The target is an ECF-subfamily RNA polymerase sigma-70 factor from Prevotellaceae.

Target sequence: MNKQSLLSNYYTQHREEIIGFIAIRTTDAELAQDMVQDLFLRLLDSRCLITPQTLPNLIYTMARHAVADYYRKRRVYEEYEHYIRRSDTTEESMESVFSAKQIAERMEHSLARLSTECRTVYRLHIYDGMKVSEIAQQLELPYKQVENRLGLARKTVRRQLSACI

Starting minibinder: SLEDEADSIERKLAFNIQLLQPATAQWEAEGGSGNPELQRLIERPGARVKRSVEQLIAALEAVDAANQ

Here is the predicted structure of the unmutated complex.
Amino acid sequence: MNKQSLLSNYYTQHREEIIGFIAIRTTDAELAQDMVQDLFLRLLDSRCLITPQTLPNLIYTMARHAVADYYRKRRVYEEYEHYIRRSDTTEESMESVFSAKQIAERMEHSLARLSTECRTVYRLHIYDGMKVSEIAQQLELPYKQVENRLGLARKTVRRQLSACI
Amino acid sequence: SLEDEADSIERKLAFNIQLLQPATAQWEAEGGSGNPELQRLIERPGARVKRSVEQLIAALEAVDAANQ
């Protein structure tokens, strides 16, 4: 199971527990949702080996650090949040849900339109986090050929996503 | 580098879309706005997806400009 699938499954299964952990300690449920998403994005970018056995302790350690950081920066954050909240509207919330659905559908369509060769390279690079050199070695292809396939895949994805906005 | 920045944005976008797919599919299956609790679970991650697409497009335009 690759890192992205492990993180996604754990998030889906446990997000309410982790959000609750942070929300109780910060007394801000909306902020807690943002913080949890940030924690999982940091894990996605992390070079640490992540397994089902290590992930729960790691995410809660990171959550405790995020809460500590929140209190350290609280004065600056409260000024920023006050400014941001003046901009929020209910119509923007509904637009966000609709836009997310459209973007997800378009991304899936973009991946389906790729050749098998380009889709394979895109998935290895974007979802599995493999470097171009590692992909070239694994697929037994020249570095430049992998780079070209990734470039074509990126252009296709960009074209489709630009149509959504 | 500009390409590294674009790769990072693209990975985060793909991950955020993957996180949202079960909820957006269920939201649509239940008639959309008819499930406000599910809608609230999607709202903030959805806003981040939209912003990430805007950032990705800008980053890719910067890559294209640097290559000309």
């Amino acid at each position: 199971m690759n890192k992205q699938s492990l993180l996604s499954n754990y998030y889906t299964q446990h997000r309410e527990e982790i959000i609750g952990f942070i929300a109780i300690r910060t007394t801000d449920a909306e902020l807690a949702q943002d913080m949890v998403q940030d924690l999982f994005l940091r894990l996605l970018d992390s070079r640490c080996l992540i397994t089902p056995q290590t992930l729960p302790n790691l995410i809660y350690t990171m959550a405790r650090h995020a809460v500590a950081d929140y209190y350290r920066k609280r004065r600056v954050y409260e000024e920023y949040e006050h400014y941001i909240r003046r901009s929020d509207t209910t119509e923007e919330s509904m637009e966000s849900v609709f836009s997310a659905k459209q973007i997800a559908e378009r991304m899936e369509h973009s991946l389906a339109r790729l050749s098998t060769e380009c889709r394979t390279v895109y998935r290895l690079h974007i979802y599995d986090g493999m470097k171009v050199s590692e992909i070239a070695q694994q697929l037994e292809l020249p570095y430049k050929q992998v780079e070209n396939r990734l470039g074509l895949a990126r252009k296709t994805v960009r074209r489709q996503l630009s149509a959504c906005i | 580098s500009l390409e590294d920045e674009a790769d990072s944005i693209e990975r985060k976008l793909a991950f955020n879309i993957q996180l949202l797919q079960p909820a957006t599919a269920q939201w649509e299956a239940e008639g959309g706005s008819g499930n406000p609790e599910l809608q609230r679970l999607i709202e903030r991650p959805g806003a981040r997806v939209k912003r990430s697409v805007e950032q990705l497009i800008a980053a890719l335009e910067a890559v294209d400009a640097a290559n000309q």

All structures and outcomes here were computed from models of the binding interface, not measured.

The first trial was Q18→E/A25→R, both in the binder's first helix. Q18 had rested against target S8, while A25 had no steady partner. For binding to the target, the pair was predicted to be neutral. E18 made no lasting contact and R25 formed a salt bridge with target E108, so a gain may have offset a loss. The starting design remained the parent sequence, the best so far and the basis for the next trial.

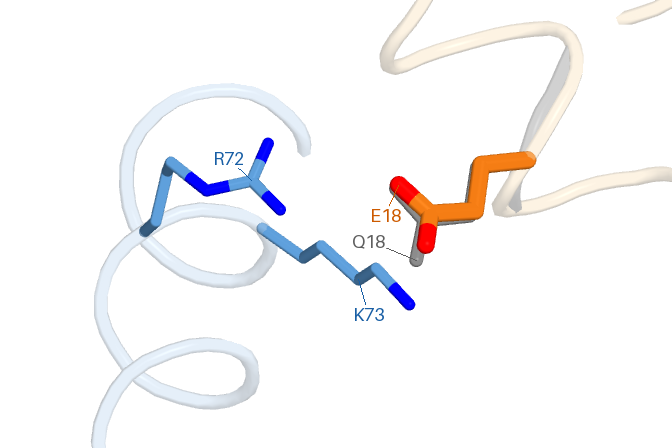
Q18→E near target R72 and K73, with the old side chain in gray, the new one in orange and target residues in blue. Throughout, dashed lines are the polar contacts of just the one model drawn; only those that persist from model to model count as bonds in the text.

K12→Q replaced a first-helix lysine that lay against target L41 and paired with D45. After this mutation, the binder showed parity in predicted affinity with the parent sequence. Q12 kept the L41 contact without the salt bridge, suggesting that the charge pair contributed little.

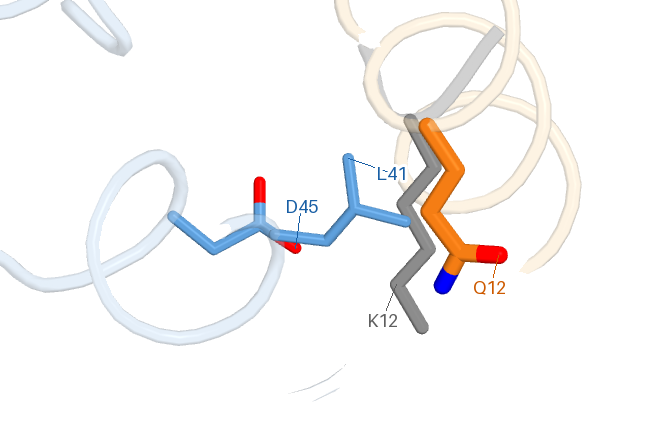
K12→Q beside target L41 and D45.

Next door, R11→M changed an arginine that hydrogen-bonded to the backbone of target H125 and leaned on I126. The variant behaved in the model as a binder equivalent to the parent sequence. M11 lay against both residues in a shifted pose, and that packing may have made up for the missing hydrogen bond.

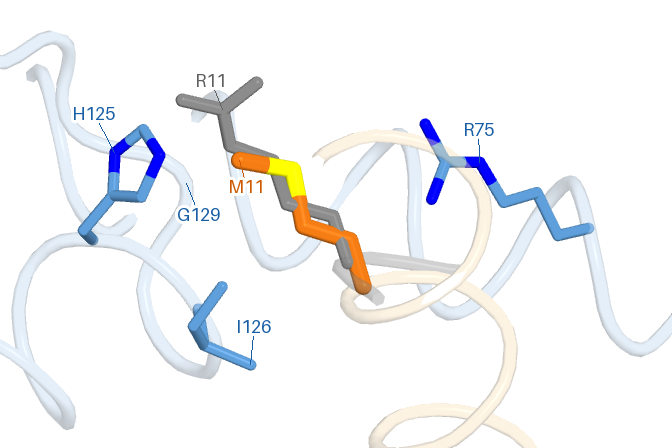
R11→M with target R75, H125, I126 and G129.

In the second helix, E54→L replaced a glutamate that only grazed target I165. Under this mutation, the computed affinity moved downward, and it was not kept. The variant could not be placed reliably on the target, so the contacts offered no explanation.

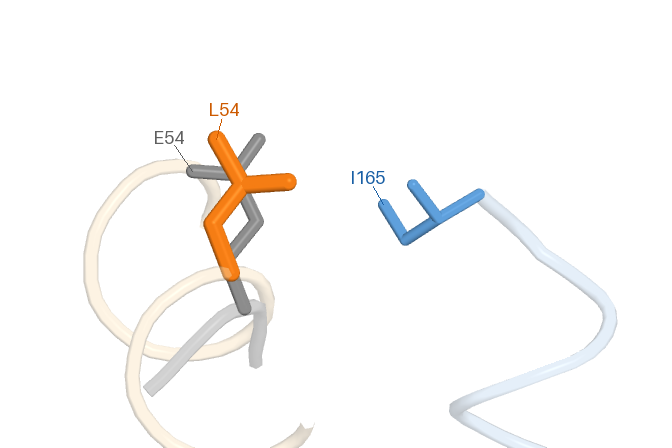
E54→L next to target I165.

D7→E/F15→R altered two first-helix positions. D7 had hydrogen-bonded to target H125 and paired with R154, while F15 sat among target Q4, L7, F40, L41 and L44. With both changes made, recognition of the target was predicted to continue essentially unaltered. The pose shifted, E7 held H125 but lost R154, and R15 found a salt bridge with target D28. The phenylalanine's hydrophobic cluster was apparently less important than it looked.

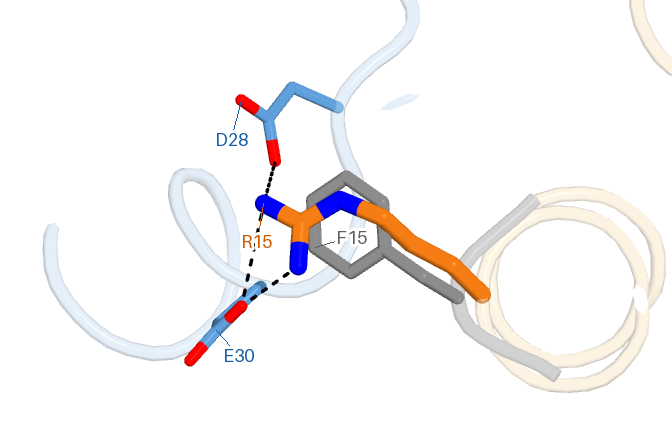
F15→R with target D28 and E30.

E43→V, in the second helix, swapped out a glutamate resting on target S93. For modelled binding, the mutation was neutral. V43 still touched S93, which suggested that this contact did not require a charge.

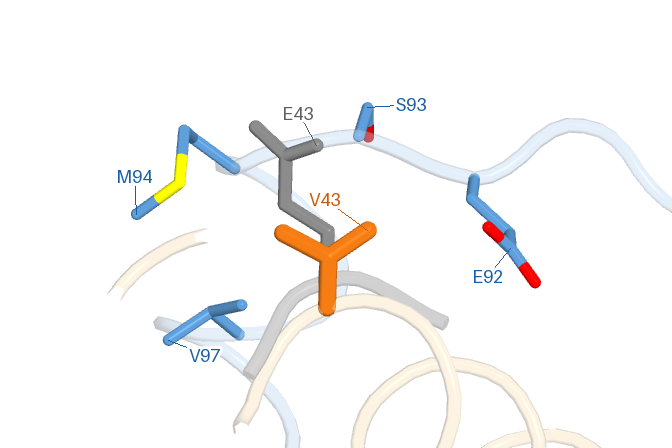
E43→V among target E92, S93, M94 and V97.

R44→M/L56→I also fell in the second helix. R44 had formed salt bridges with target E30 and D34 and a hydrogen bond to the E30 backbone, while L56 merely brushed target L161. After these mutations, the binder showed a loss in predicted affinity relative to the parent sequence. No trustworthy pose emerged. Losing the arginine's polar contacts could have hurt, as could putting a β-branched residue in a helix, but neither change was tested alone.

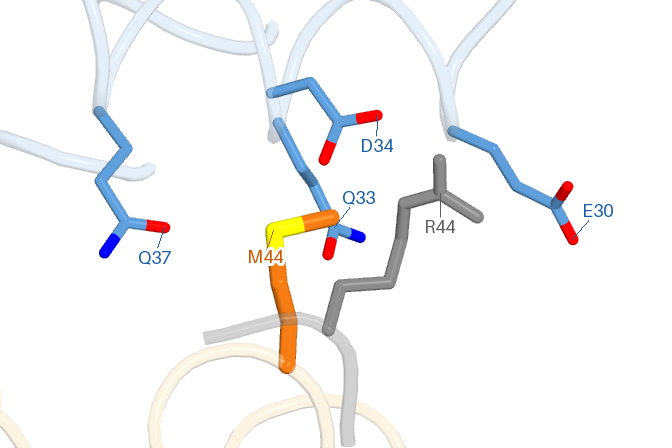
R44→M overlaid on the parent's pose, with target E30, Q33, D34 and Q37.

F15→R was then tried by itself, again removing the ring from the target patch around L7, F40 and L44. This variant was modelled as a binder on a par with the parent sequence. R15 had no stable partner, and the binder moved so that its Q18 met target Y127. The ring again seemed dispensable, and the starting design was still the parent sequence.

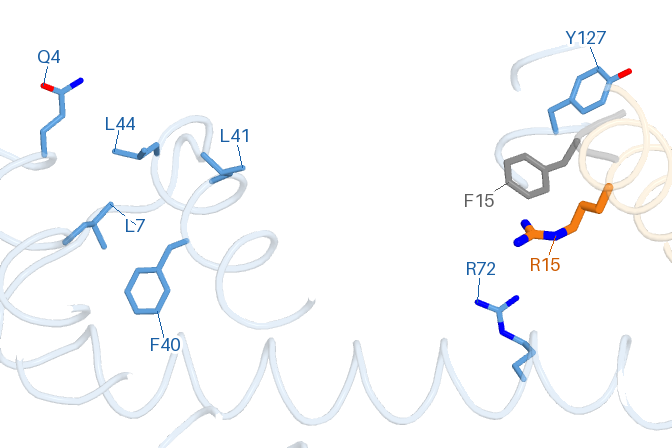
F15→R with target Q4, L7, F40, L41, L44, R72 and Y127.

L20→F enlarged a first-helix leucine that scarcely reached target A100. Under this mutation, predicted affinity rose. F20 packed against target V97, A100 and K101 in a shifted pose. The larger ring probably covered a turn of target helix that leucine could not span, including the aliphatic stem of the lysine. This variant became the parent sequence.

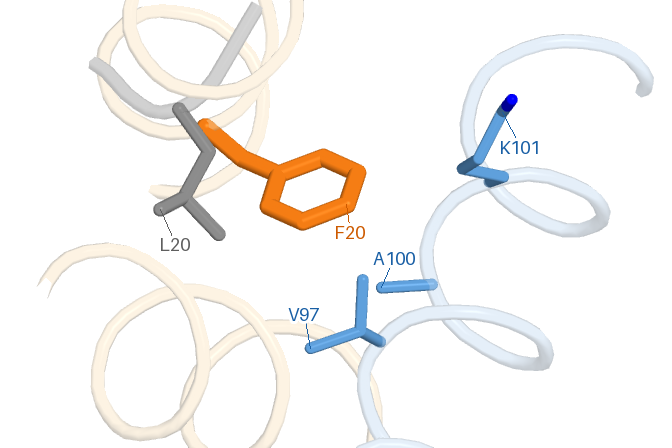
L20→F with target V97, A100 and K101.

E43→Q removed the charge from a binder glutamate that now lay against target E92, S93 and V97. With this change, recognition was expected to deteriorate, and E43 stayed. Q43 touched target S93, M94 and V97 as the pose moved again. Those contacts did not explain the loss, and since valine had been tolerated earlier, a simple need for negative charge seemed unlikely.

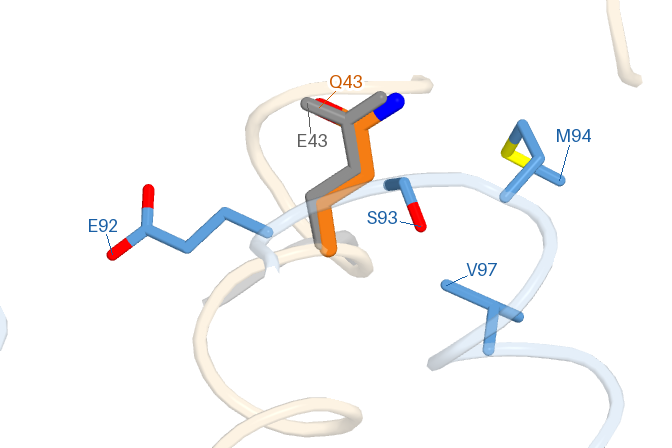
E43→Q among target E92, S93, M94 and V97.

K12→A trimmed a binder lysine that had lost its steady contacts when F20 arrived. The computed effect on binding was neutral, so K12 stayed. A12 touched target Y80, apparently too small a contact to matter.

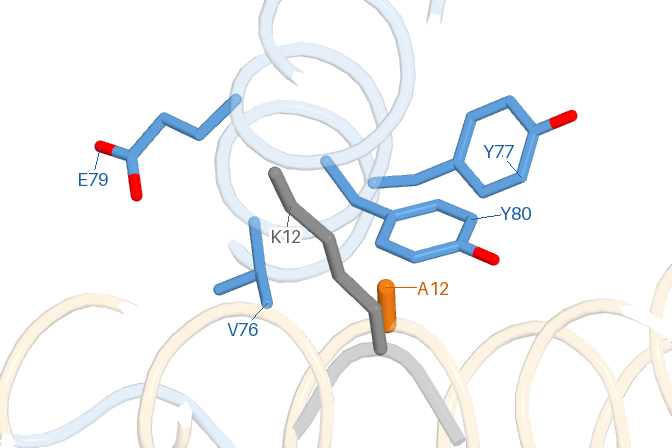
K12→A near target V76, Y77, E79 and Y80.

V53→H replaced a second-helix valine that sat on target I103. Afterward, the binder showed a large gain in predicted affinity over the parent sequence. H53 kept I103, reached target I165 and hydrogen-bonded to the backbone of target L161. Histidine likely suited the site because its ring can pack against aliphatic side chains while a nitrogen satisfies a backbone polar group. It was carried forward with F20.

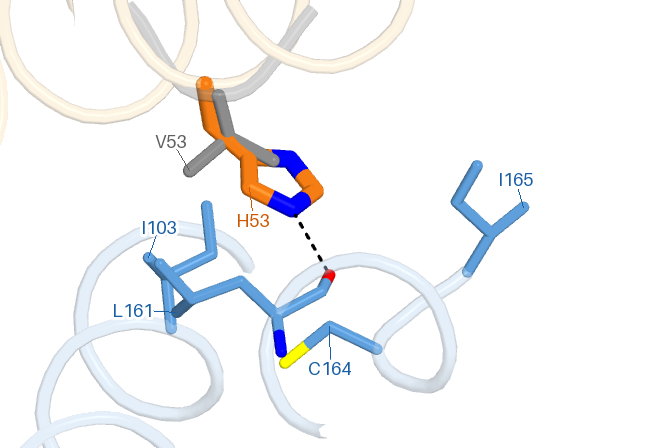
V53→H with target I103, L161, C164 and I165.

F15→R/I17→V returned to the first helix, where F15 now touched target L31, K73 and Y77, and I17 touched target A104 and M107. In the prediction, the variant behaved much like the parent sequence and was not adopted. R15 sat near the like-charged target R75, and V17 kept only A104. New contacts in the shifted pose, from binder E10 to target R158 and binder H53 to target L161, may have compensated.

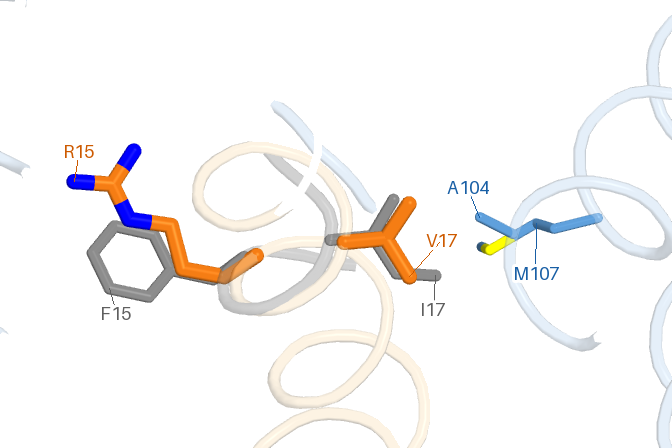
F15→R/I17→V with target A104 and M107.

D7→E/P22→E lengthened the aspartate that engaged target H125 and R154, and replaced a binder proline lying against target L41. Under this pair, modelled affinity moved upward. E7 kept both polar interactions and also packed against H125, while E22 had no steady partner. The pose shifted, and binder R11 gained a hydrogen bond to the backbone of target I126. Longer reach at position 7 or a more regular first helix without proline could have helped. Neither mutation was isolated, and E7 had brought no gain alongside R15 earlier. Both entered the parent sequence.

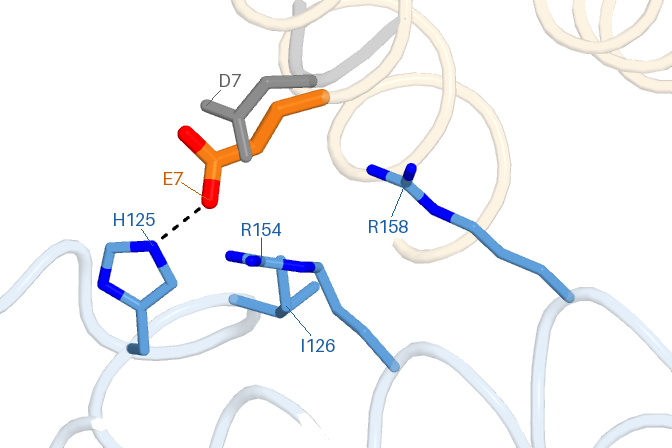
D7→E with target H125, I126, R154 and R158.

F20→M/R44→L changed the ring covering target V97, A100 and K101, along with an arginine that by now only skimmed target Y80. With both made, predicted recognition deteriorated, and the pair was dropped. M20 kept A100 and K101 but lost V97, while L44 met target V76 and E79. Reduced coverage at position 20 was a plausible cause, though R44 had also been replaced in an earlier unfavorable pair.

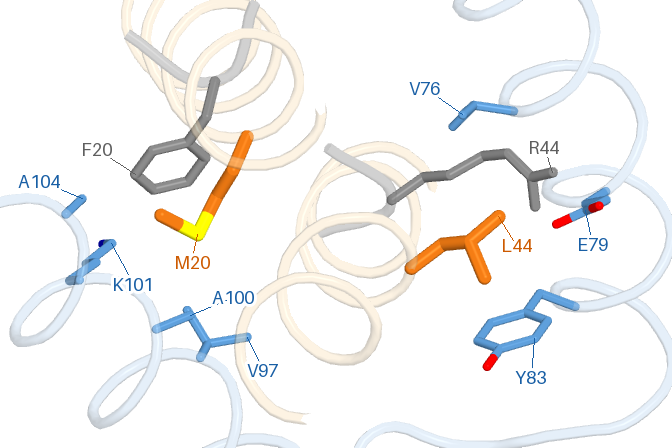
F20→M/R44→L with target V76, E79, Y83, V97, A100, K101 and A104.

F20→N put a small amide in place of the same ring on target V97, A100 and K101. For binding, this was predicted to be strongly detrimental. The pose shifted and N20 hardly reached A100, probably because it was too short and polar to cover that largely nonpolar surface.

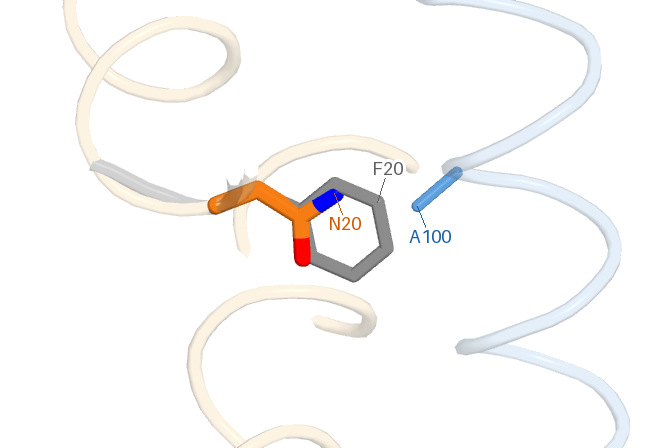
F20→N beside target A100.

The best design overall carried D7→E/L20→F/P22→E/V53→H. It had a confidently modelled interface and was predicted to bind far better than the start.

Final sequence: SLEDEAESIERKLAFNIQLFQEATAQWEAEGGSGNPELQRLIERPGARVKRSHEQLIAALEAVDAANQ

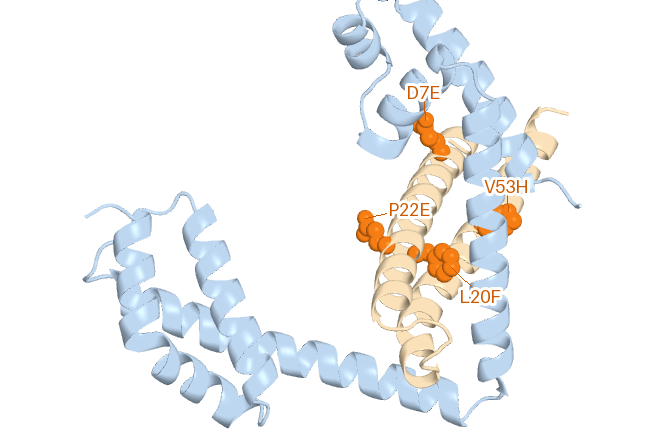
The final complex, with the target in pale blue, the binder in pale orange and the side chains that differ from the start as orange spheres.

Against this target, the predictions favored two features most clearly: a large aromatic side chain at binder position 20, covering target V97, A100 and K101, and histidine at position 53, packing against target I103 and L161 and hydrogen-bonding to the L161 backbone. Nonpolar binder residues I17, I42 and V49 extended the packing along the target helix from V97 to M107. At the polar end of the site, acidic binder residues E3, E7 and E10 met the basic target pair R154 and R158, with E7 and E10 also hydrogen-bonding to target H125 and Y122, respectively. Glutamates at binder positions 7 and 22 were favored as a pair.

Binder positions 11, 12 and 15 tolerated the substitutions tried, despite their convincing starting contacts. The changes to avoid, according to the predictions, were E43→Q, E54→L, the pairs R44→M/L56→I and F20→M/R44→L, and above all a small polar residue at position 20.